A helical surface that mixes exposed hydrocarbon with charged groups poses a double problem for a binder, which must cover the nonpolar side chains while leaving the polar ones with either water or a suitable partner. The target here, a DUF465 domain-containing protein from Motiliproteus, presents such a surface.

Target sequence: MKTKKLLSKIRAFFDSDLRDVQRQTDSLREVLDKLKKKETVLKSRLENEHDPKARKKLEKKISLVHSQRKKGLDLLKSLHLSDSPERE

Starting minibinder, 93 residues: EEEEEEEEELEELREEKKALFEEFKEKEDEAKKLMKKISKADGGVRRELEKALRKTLKTLKKILKKLIKVLKKLKKQFRAFKREVKRDNKKEQ

Backbone model:
């Protein structure tokens, strides 16, 4: 009886941590969506930019955003629960 | 270069998280099996099974503490990433 309640409490804390991870994952997806849109806009600006100095500046920004997207995708893999079957 | 080092650190945290999830599930199943055996047992056998169950529950608590620590490290890296992205957006003007 007492040990069954203890197991239930341990499980509840475990599930609480998983829900927090899910919230972080959702927040990270929102950041990645914004970065994807930013990269698309920057690439469009580059297509219409003819000044060599301005083009180089845009290319540098695109590279930075792409690197940030790669970092964010790696974080998403580490936070994501897909490699752990749902217990619900 | 630096991305590769960060990627390796994240992979280590991901693997540790995966191992802890698997260990938690294994020990949780062990605890459930012990509870079933205890419900059918009496006397000294029951007492021994209850002792084993308490040990298993203690191990589950340890796994949970380790998992909380790993998740805190991942959350810290996510917060740092969000600050980096926000900082770079302001430089754009």
């Amino acid at each position: 009886m007492k040990t069954k309640k203890l197991l239930s409490k341990i499980r509840a804390f475990f599930d609480s941590d998983l829900r927090d991870v899910q919230r972080q994952t959702d927040s990270l997806r929102e950041v990645l969506d914004k970065l994807k849109k930013k990269e698309t806009v920057l690439k469009s600006r580059l297509e219409n930019e003819h000044d060599p100095k301005a083009r180089k500046k845009l290319e540098k920004k695109i590279s930075l955003v792409h690197s940030q997207r790669k970092k964010g995708l790696d974080l998403l893999k580490s936070l994501h629960l897909s490699d752990s079957p749902e217990r619900e | 270069e630096e991305e590769e080092e960060e990627e390796e650190e994240l992979e280590e945290l991901r693997e540790e998280k995966k191992a802890l999830f698997e260990e938690f599930k294994e020990k949780e199943d062990e605890a459930k099996k012990l509870m079933k055996k205890i419900s059918k047992a009496d006397g000294g056998v029951r007492r021994e099974l209850e002792k084993a169950l308490r040990k298993t529950l203690k191990t589950l608590k340890k796994i949970l503490k380790k998992l909380i620590k790993v998740l805190k490290k991942l959350k810290k890296q996510f917060r740092a990433f969000k600050r980096e992205v926000k900082r770079d957006n302001k430089k754009e003007q």

The binder lays two helices against the target. Its Phe21, Phe24 and several leucines meet a patch around target Leu7, Ile10 and Phe14, while its Phe78, Phe81 and Val85 meet another around target Leu28, Val31 and Leu75. All structures and effects described here come from computation, and none from experiment. Each design is made from, and compared with, the best one so far, called the parent.

## Design 1: F24Y and E28A

Two replacements are made in helix 1 of the binder, where Phe24 rests against target Ile10 and Phe14, and Glu28 lies along target Arg11 and forms a salt bridge with it. The pair is predicted to be strongly deleterious, and the parent is kept. Neither Tyr24 nor Ala28 holds a steady contact with the target. The added hydroxyl may be poorly tolerated in a nonpolar patch, and alanine cannot pair with arginine, but the loss cannot be apportioned between them.

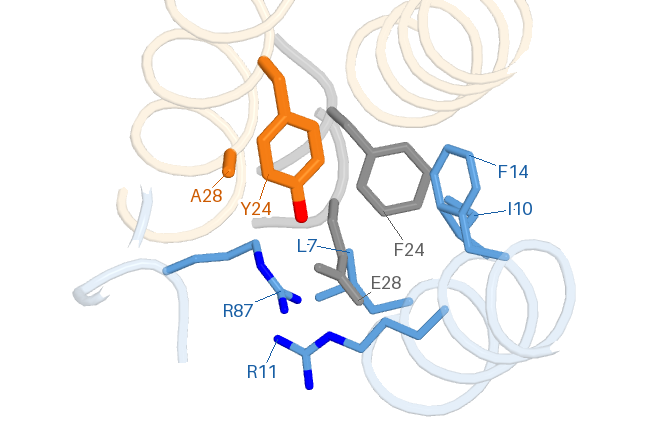
F24Y and E28A, with old side chains in gray, new ones in orange, and target residues, including Ile10, Arg11 and Phe14, in blue. The close-ups each come from a single predicted structure, whose polar contacts are dashed; the text follows the consensus of the predictions, so the two can differ.

## Design 2: K32D

Binder Lys32, in helix 1, only grazes target Leu7. Reversing its charge is predicted to be neutral, and the replacement is not retained. Asp32 forms a salt bridge with target Arg11, while binder Met35 loses contact with target Leu7. The new ion pair may do little more than repay the cost of displacing water.

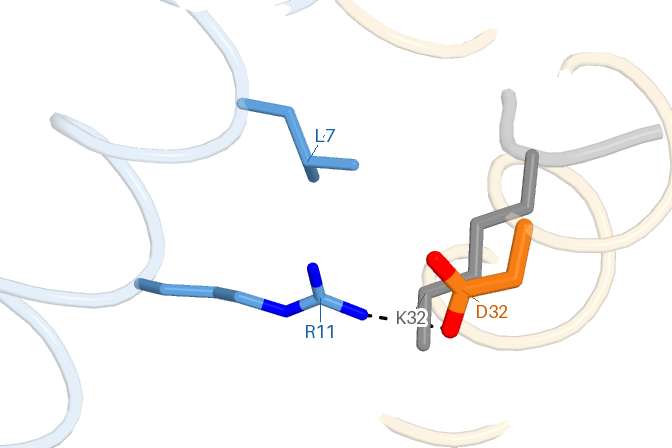
K32D with target Leu7 and Arg11.

## Design 3: K61I

In helix 2, binder Lys61 lies against target Leu6 and Ile10. Isoleucine here is predicted to be beneficial, and this design becomes the parent. Ile61 contacts target Ile10, so the gain does not come from reaching new partners. More likely, a branched hydrocarbon suits this nonpolar surface better than a flexible chain that carries a charge.

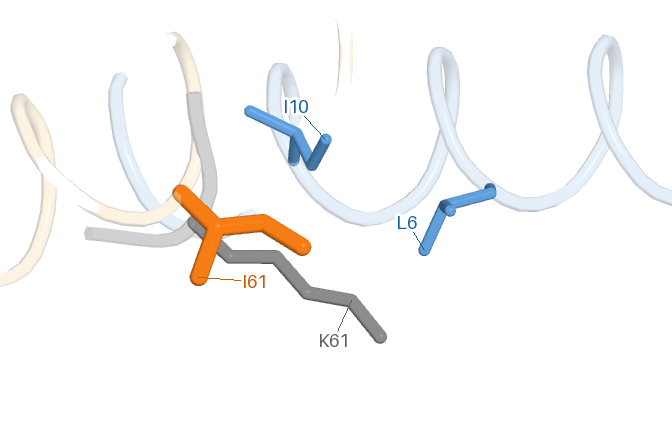
K61I with target Leu6 and Ile10.

## Design 4: E92Q

Near the end of helix 2, binder Glu92 forms a salt bridge with target Lys38 and touches target Lys61. Conversion to the amide is predicted to be neutral, so the parent stands. Gln92 keeps both partners, now with a hydrogen bond to Lys38, and elsewhere binder Arg14 gains a salt bridge with target Asp83. The negative charge at position 92 appears dispensable.

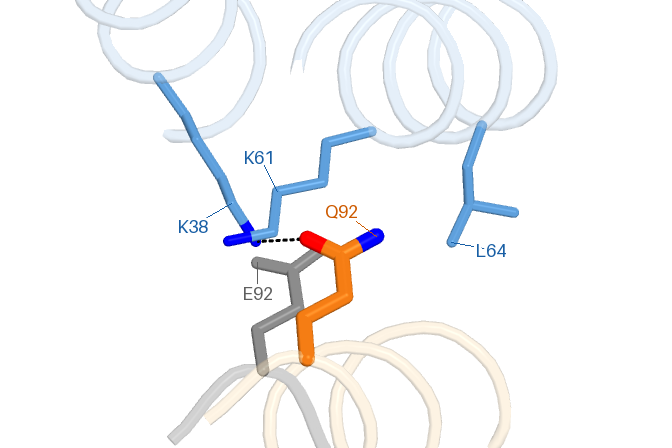
E92Q with target Lys38, Lys61 and Leu64.

## Design 5: K18M

Methionine replaces binder Lys18, a helix 1 residue in marginal contact with target Ser82. The predicted effect is neutral, and lysine stays. Met18 finds no lasting partner, and a nonpolar side chain offers little unless it covers some target surface.

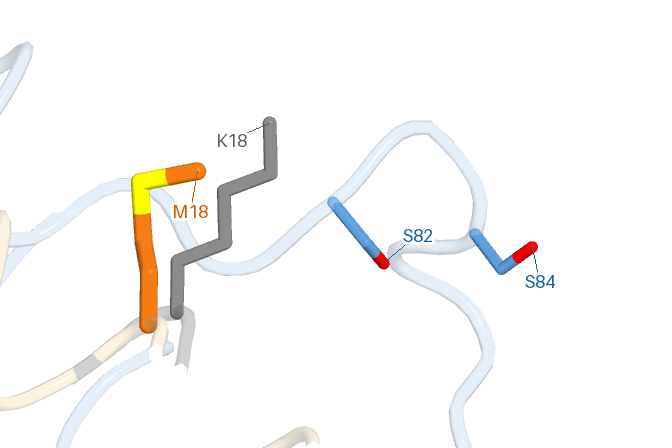
K18M with target Ser82 and Ser84.

## Design 6: E92P

Binder Glu92, which pairs with target Lys38 and leans on target Lys61, is now replaced by proline. This too is predicted to be neutral and is set aside. Pro92 loses both contacts, although binder Asn89 settles against target Lys38. Proline usually disrupts a helix, but so near the chain end there is probably little to disrupt.

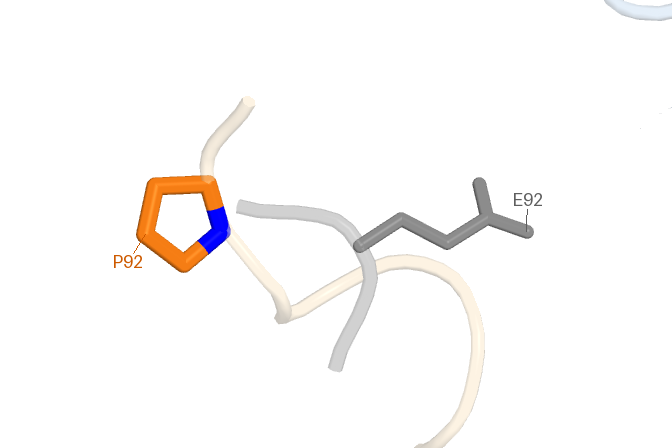
E92P, with the old binder superimposed on the new pose and no target residue near enough to show.

## Design 7: E3D and I68T

Binder Glu3, in helix 1, brushes target Ser67, and binder Ile68, in helix 2, makes only slight contact with target Asp17 in the parent. Together the replacements are predicted to be beneficial, and both are carried forward. Asp3 has no stable contact, whereas Thr68 forms a hydrogen bond with target Asp17, and binder Lys75 gains packing against target Asp20. Offering a carboxylate a hydroxyl in place of hydrocarbon is a plausible source of the gain, though neither replacement is tested alone.

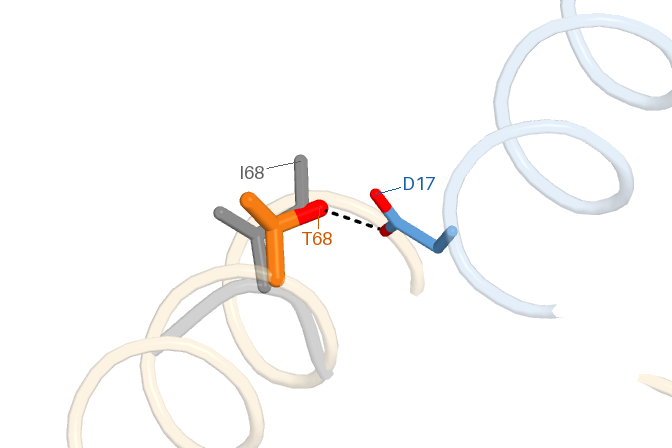
I68T with target Asp17.

## Design 8: F24L

Leucine replaces binder Phe24, whose ring lies on target Ile10 and Phe14. The change is predicted to be deleterious, and phenylalanine is retained. Leu24 loses both partners and merely skims target Arg11, while contacts around target Thr3, Lys4 and Leu7 rearrange. Hydrophobicity alone seems insufficient. Since tyrosine also loses these partners in design 1, the site probably favors a ring with the reach of phenylalanine and no polar tip.

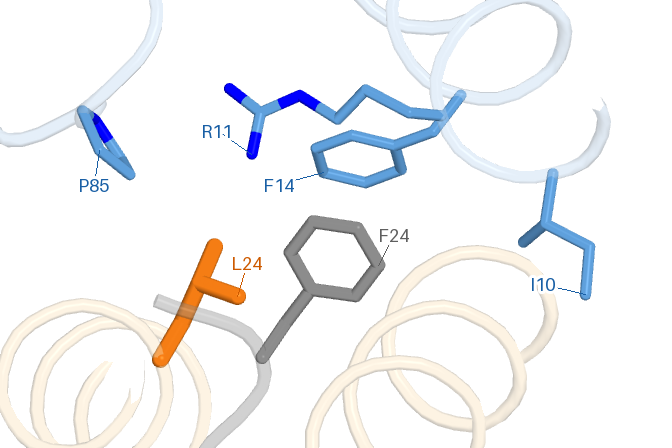
F24L with target Ile10, Arg11, Phe14 and Pro85.

## Design 9: E12R

Binder Glu12, in helix 1, has no consistent contact with the target. Arginine in its place is predicted to be neutral and is not adopted. It makes no contact either, which probably explains why the sign of the charge matters so little.

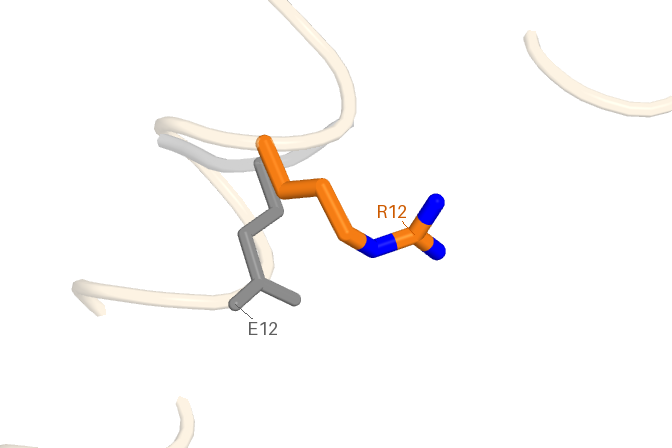
E12R, with no target residue close enough to draw.

## Design 10: K82M

In helix 2, binder Lys82 donates a hydrogen bond to target Ser27 and rests on target Val31. Methionine is predicted to be beneficial, giving a new parent. Met82 gives up the hydrogen bond but stays on Val31, and binder Phe78 gains contact with target Leu75. As at position 61, the likely advantage is that nonpolar contact is preserved without holding a charge beside a hydrophobic patch.

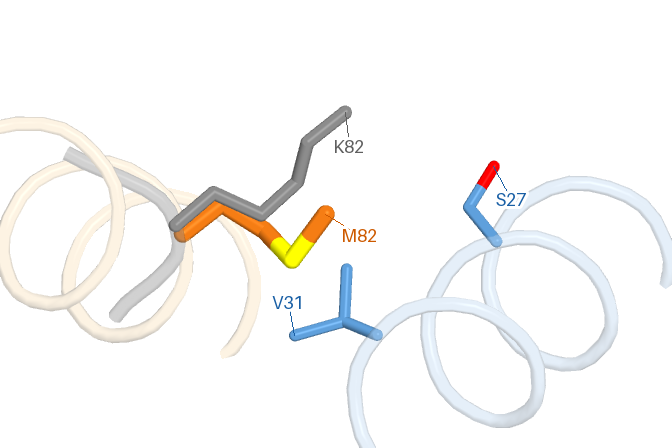
K82M with target Ser27 and Val31.

## Design 11: D88N

Binder Asp88, in helix 2, accepts a hydrogen bond from target Gln68. Its replacement by asparagine is predicted to be neutral, leaving the parent unchanged. Asn88 lies against target Leu64 and Gln68 without that bond, and binder Asp3 gains a salt bridge with target Lys71. These gains and losses may roughly cancel.

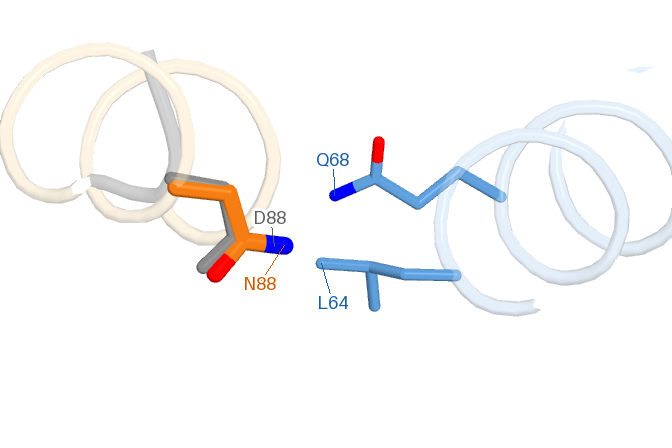
D88N with target Leu64 and Gln68.

## Design 12: E28S and V85L

This design shortens binder Glu28, the helix 1 partner of target Arg11, and enlarges binder Val85, which meets target Val31 and Leu35 from helix 2. The combination is predicted to be deleterious and is dropped. Ser28 holds Arg11 by a hydrogen bond in place of the salt bridge. Leu85 keeps Leu35 but trades Val31 for target Gln68, while binder Phe78 and Phe81 lose target Ser27 and Gln68, respectively. Weaker pairing with the arginine, crowding by the leucine, or both could be responsible.

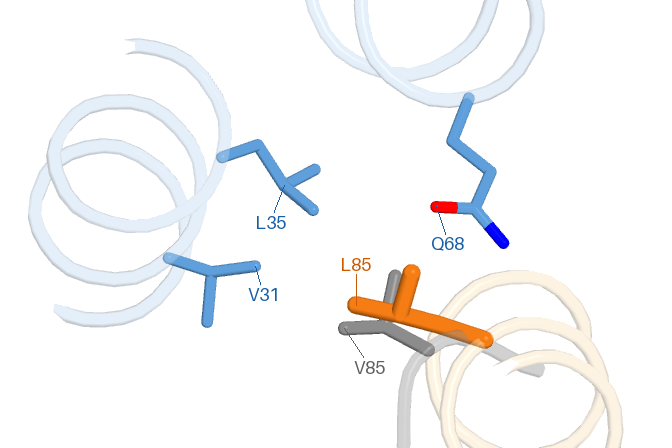
V85L with target Val31, Leu35 and Gln68.

## Design 13: Q77I

Binder Gln77, in helix 2, just reaches target Leu75. Isoleucine is predicted to be neutral here and is not carried forward. Ile77 makes fuller contact with Leu75, while binder Glu28 loses its packing against target Arg11. Other binder residues already cover Leu75, so there may be little surface left to bury.

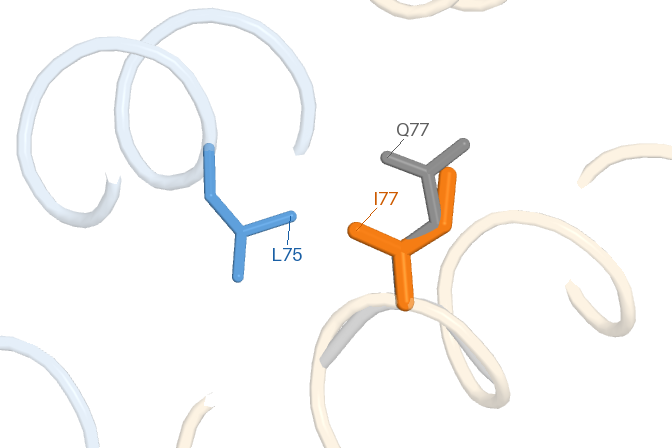
Q77I with target Leu75.

## Design 14: M35N

In the parent, binder Met35 of helix 1 lies against target Lys4. Exchanging it for asparagine is predicted to be neutral, and methionine remains. Asn35 makes only glancing contact with target Thr3, Lys4 and Leu7, suggesting that close packing at this position contributes little.

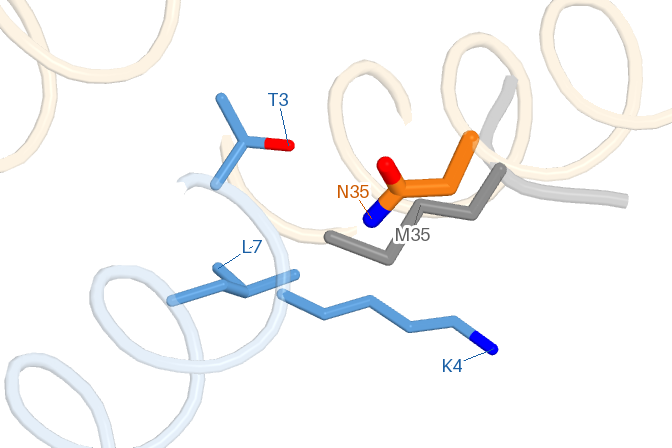
M35N with target Thr3, Lys4 and Leu7.

## Design 15: K18I

Binder Lys18, now in faint contact with target Asp83, is replaced by isoleucine. The prediction is neutral, and the parent is kept. Like methionine before it, Ile18 does not engage the target, so the position seems to lie outside the useful interface.

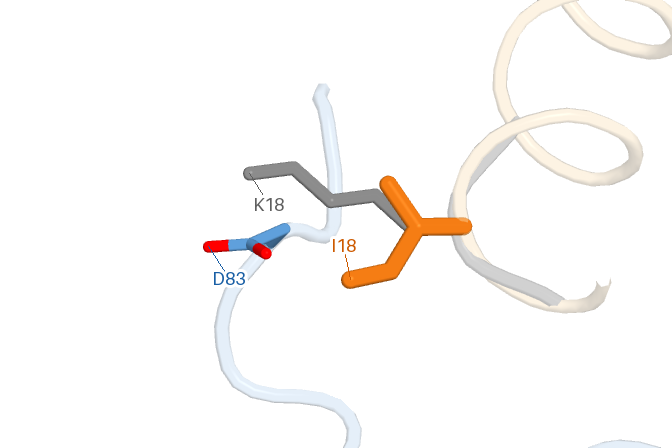
K18I with target Asp83.

## Design 16: E7K

Binder Glu7, in helix 1, sits close to another negative charge, target Asp74. The charge reversal is predicted to be neutral and is not retained. Lys7 touches Asp74 but forms no salt bridge. Water may screen the original repulsion well enough that removing it gains little.

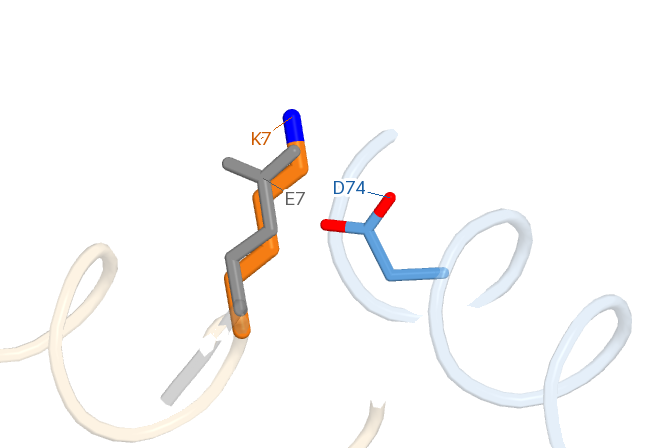
E7K with target Asp74.

## Design 17: S39D and K91I

Neither binder Ser39, in helix 1, nor binder Lys91, in helix 2, has a regular partner on the target. Replacing both is predicted to be neutral, and the parent stands. The new side chains also remain unengaged. Binder Val85 and Asn89 gain contacts with target Gln68, and the latter with target Lys38, but the contacts do not explain why no benefit follows.

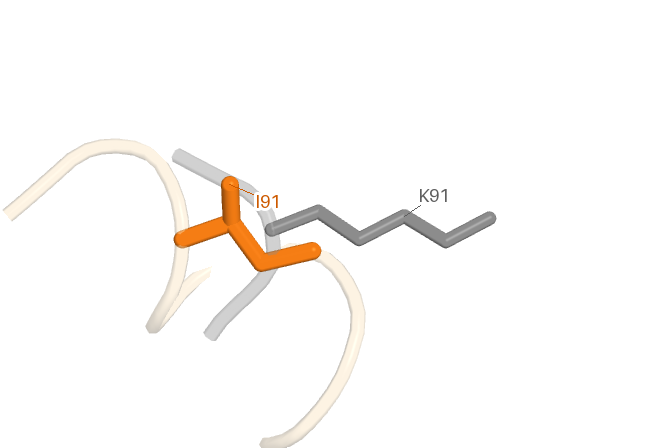
K91I, with no target residue near enough to show.

## Design 18: K90L

Leucine replaces binder Lys90, a helix 2 residue with no persistent target contact. The replacement is predicted to be neutral and is not kept. Leu90 likewise has no partner. Binder Glu28 and Val85 lose packing against target Arg11 and Val31, respectively, at no evident cost.

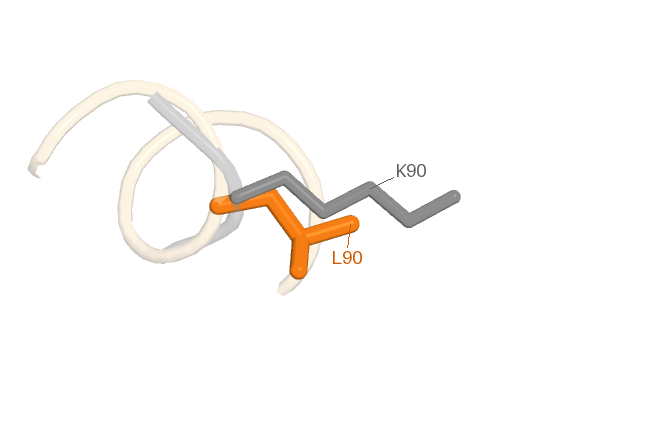
K90L, with no target residue within drawing range.

## What the target asks of a binder

The best design overall is design 10, which carries E3D, K61I, I68T and K82M. It is predicted to be far better than the starting binder, and its interface is modelled with confidence.

Final sequence: EEDEEEEEELEELREEKKALFEEFKEKEDEAKKLMKKISKADGGVRRELEKALRKTLKTLIKILKKLTKVLKKLKKQFRAFMREVKRDNKKEQ

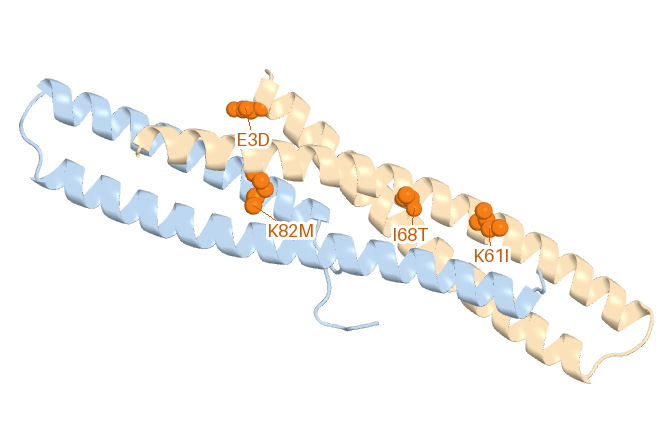
The whole final complex, with the target in pale blue, the binder in pale orange and the side chains that differ from the start as orange spheres.

The predictions favor nonpolar side chains of suitable shape over both hydrophobic patches. At target Leu6, Ile10 and Phe14, this means phenylalanine at binder position 24 and isoleucine at 61, among the leucines of helix 2. At target Leu28, Val31, Leu35 and Leu75, it means methionine at binder position 82, alongside Phe78, Phe81 and Val85, although the roles of those three are inferred mainly from their contacts. A lysine resting on either patch is a good candidate for replacement.

Charged target residues beside the patches have polar partners in the favored design: binder Glu28 for target Arg11, and binder Thr68 for target Asp17. Both preferences rest on paired replacements and remain tentative.

The predictions argue against leucine at binder position 24, and against removing the Glu28 carboxylate together with either tyrosine at 24 or leucine at 85. They show no advantage in adjusting peripheral charges or in adding hydrophobic side chains that have no target surface to cover.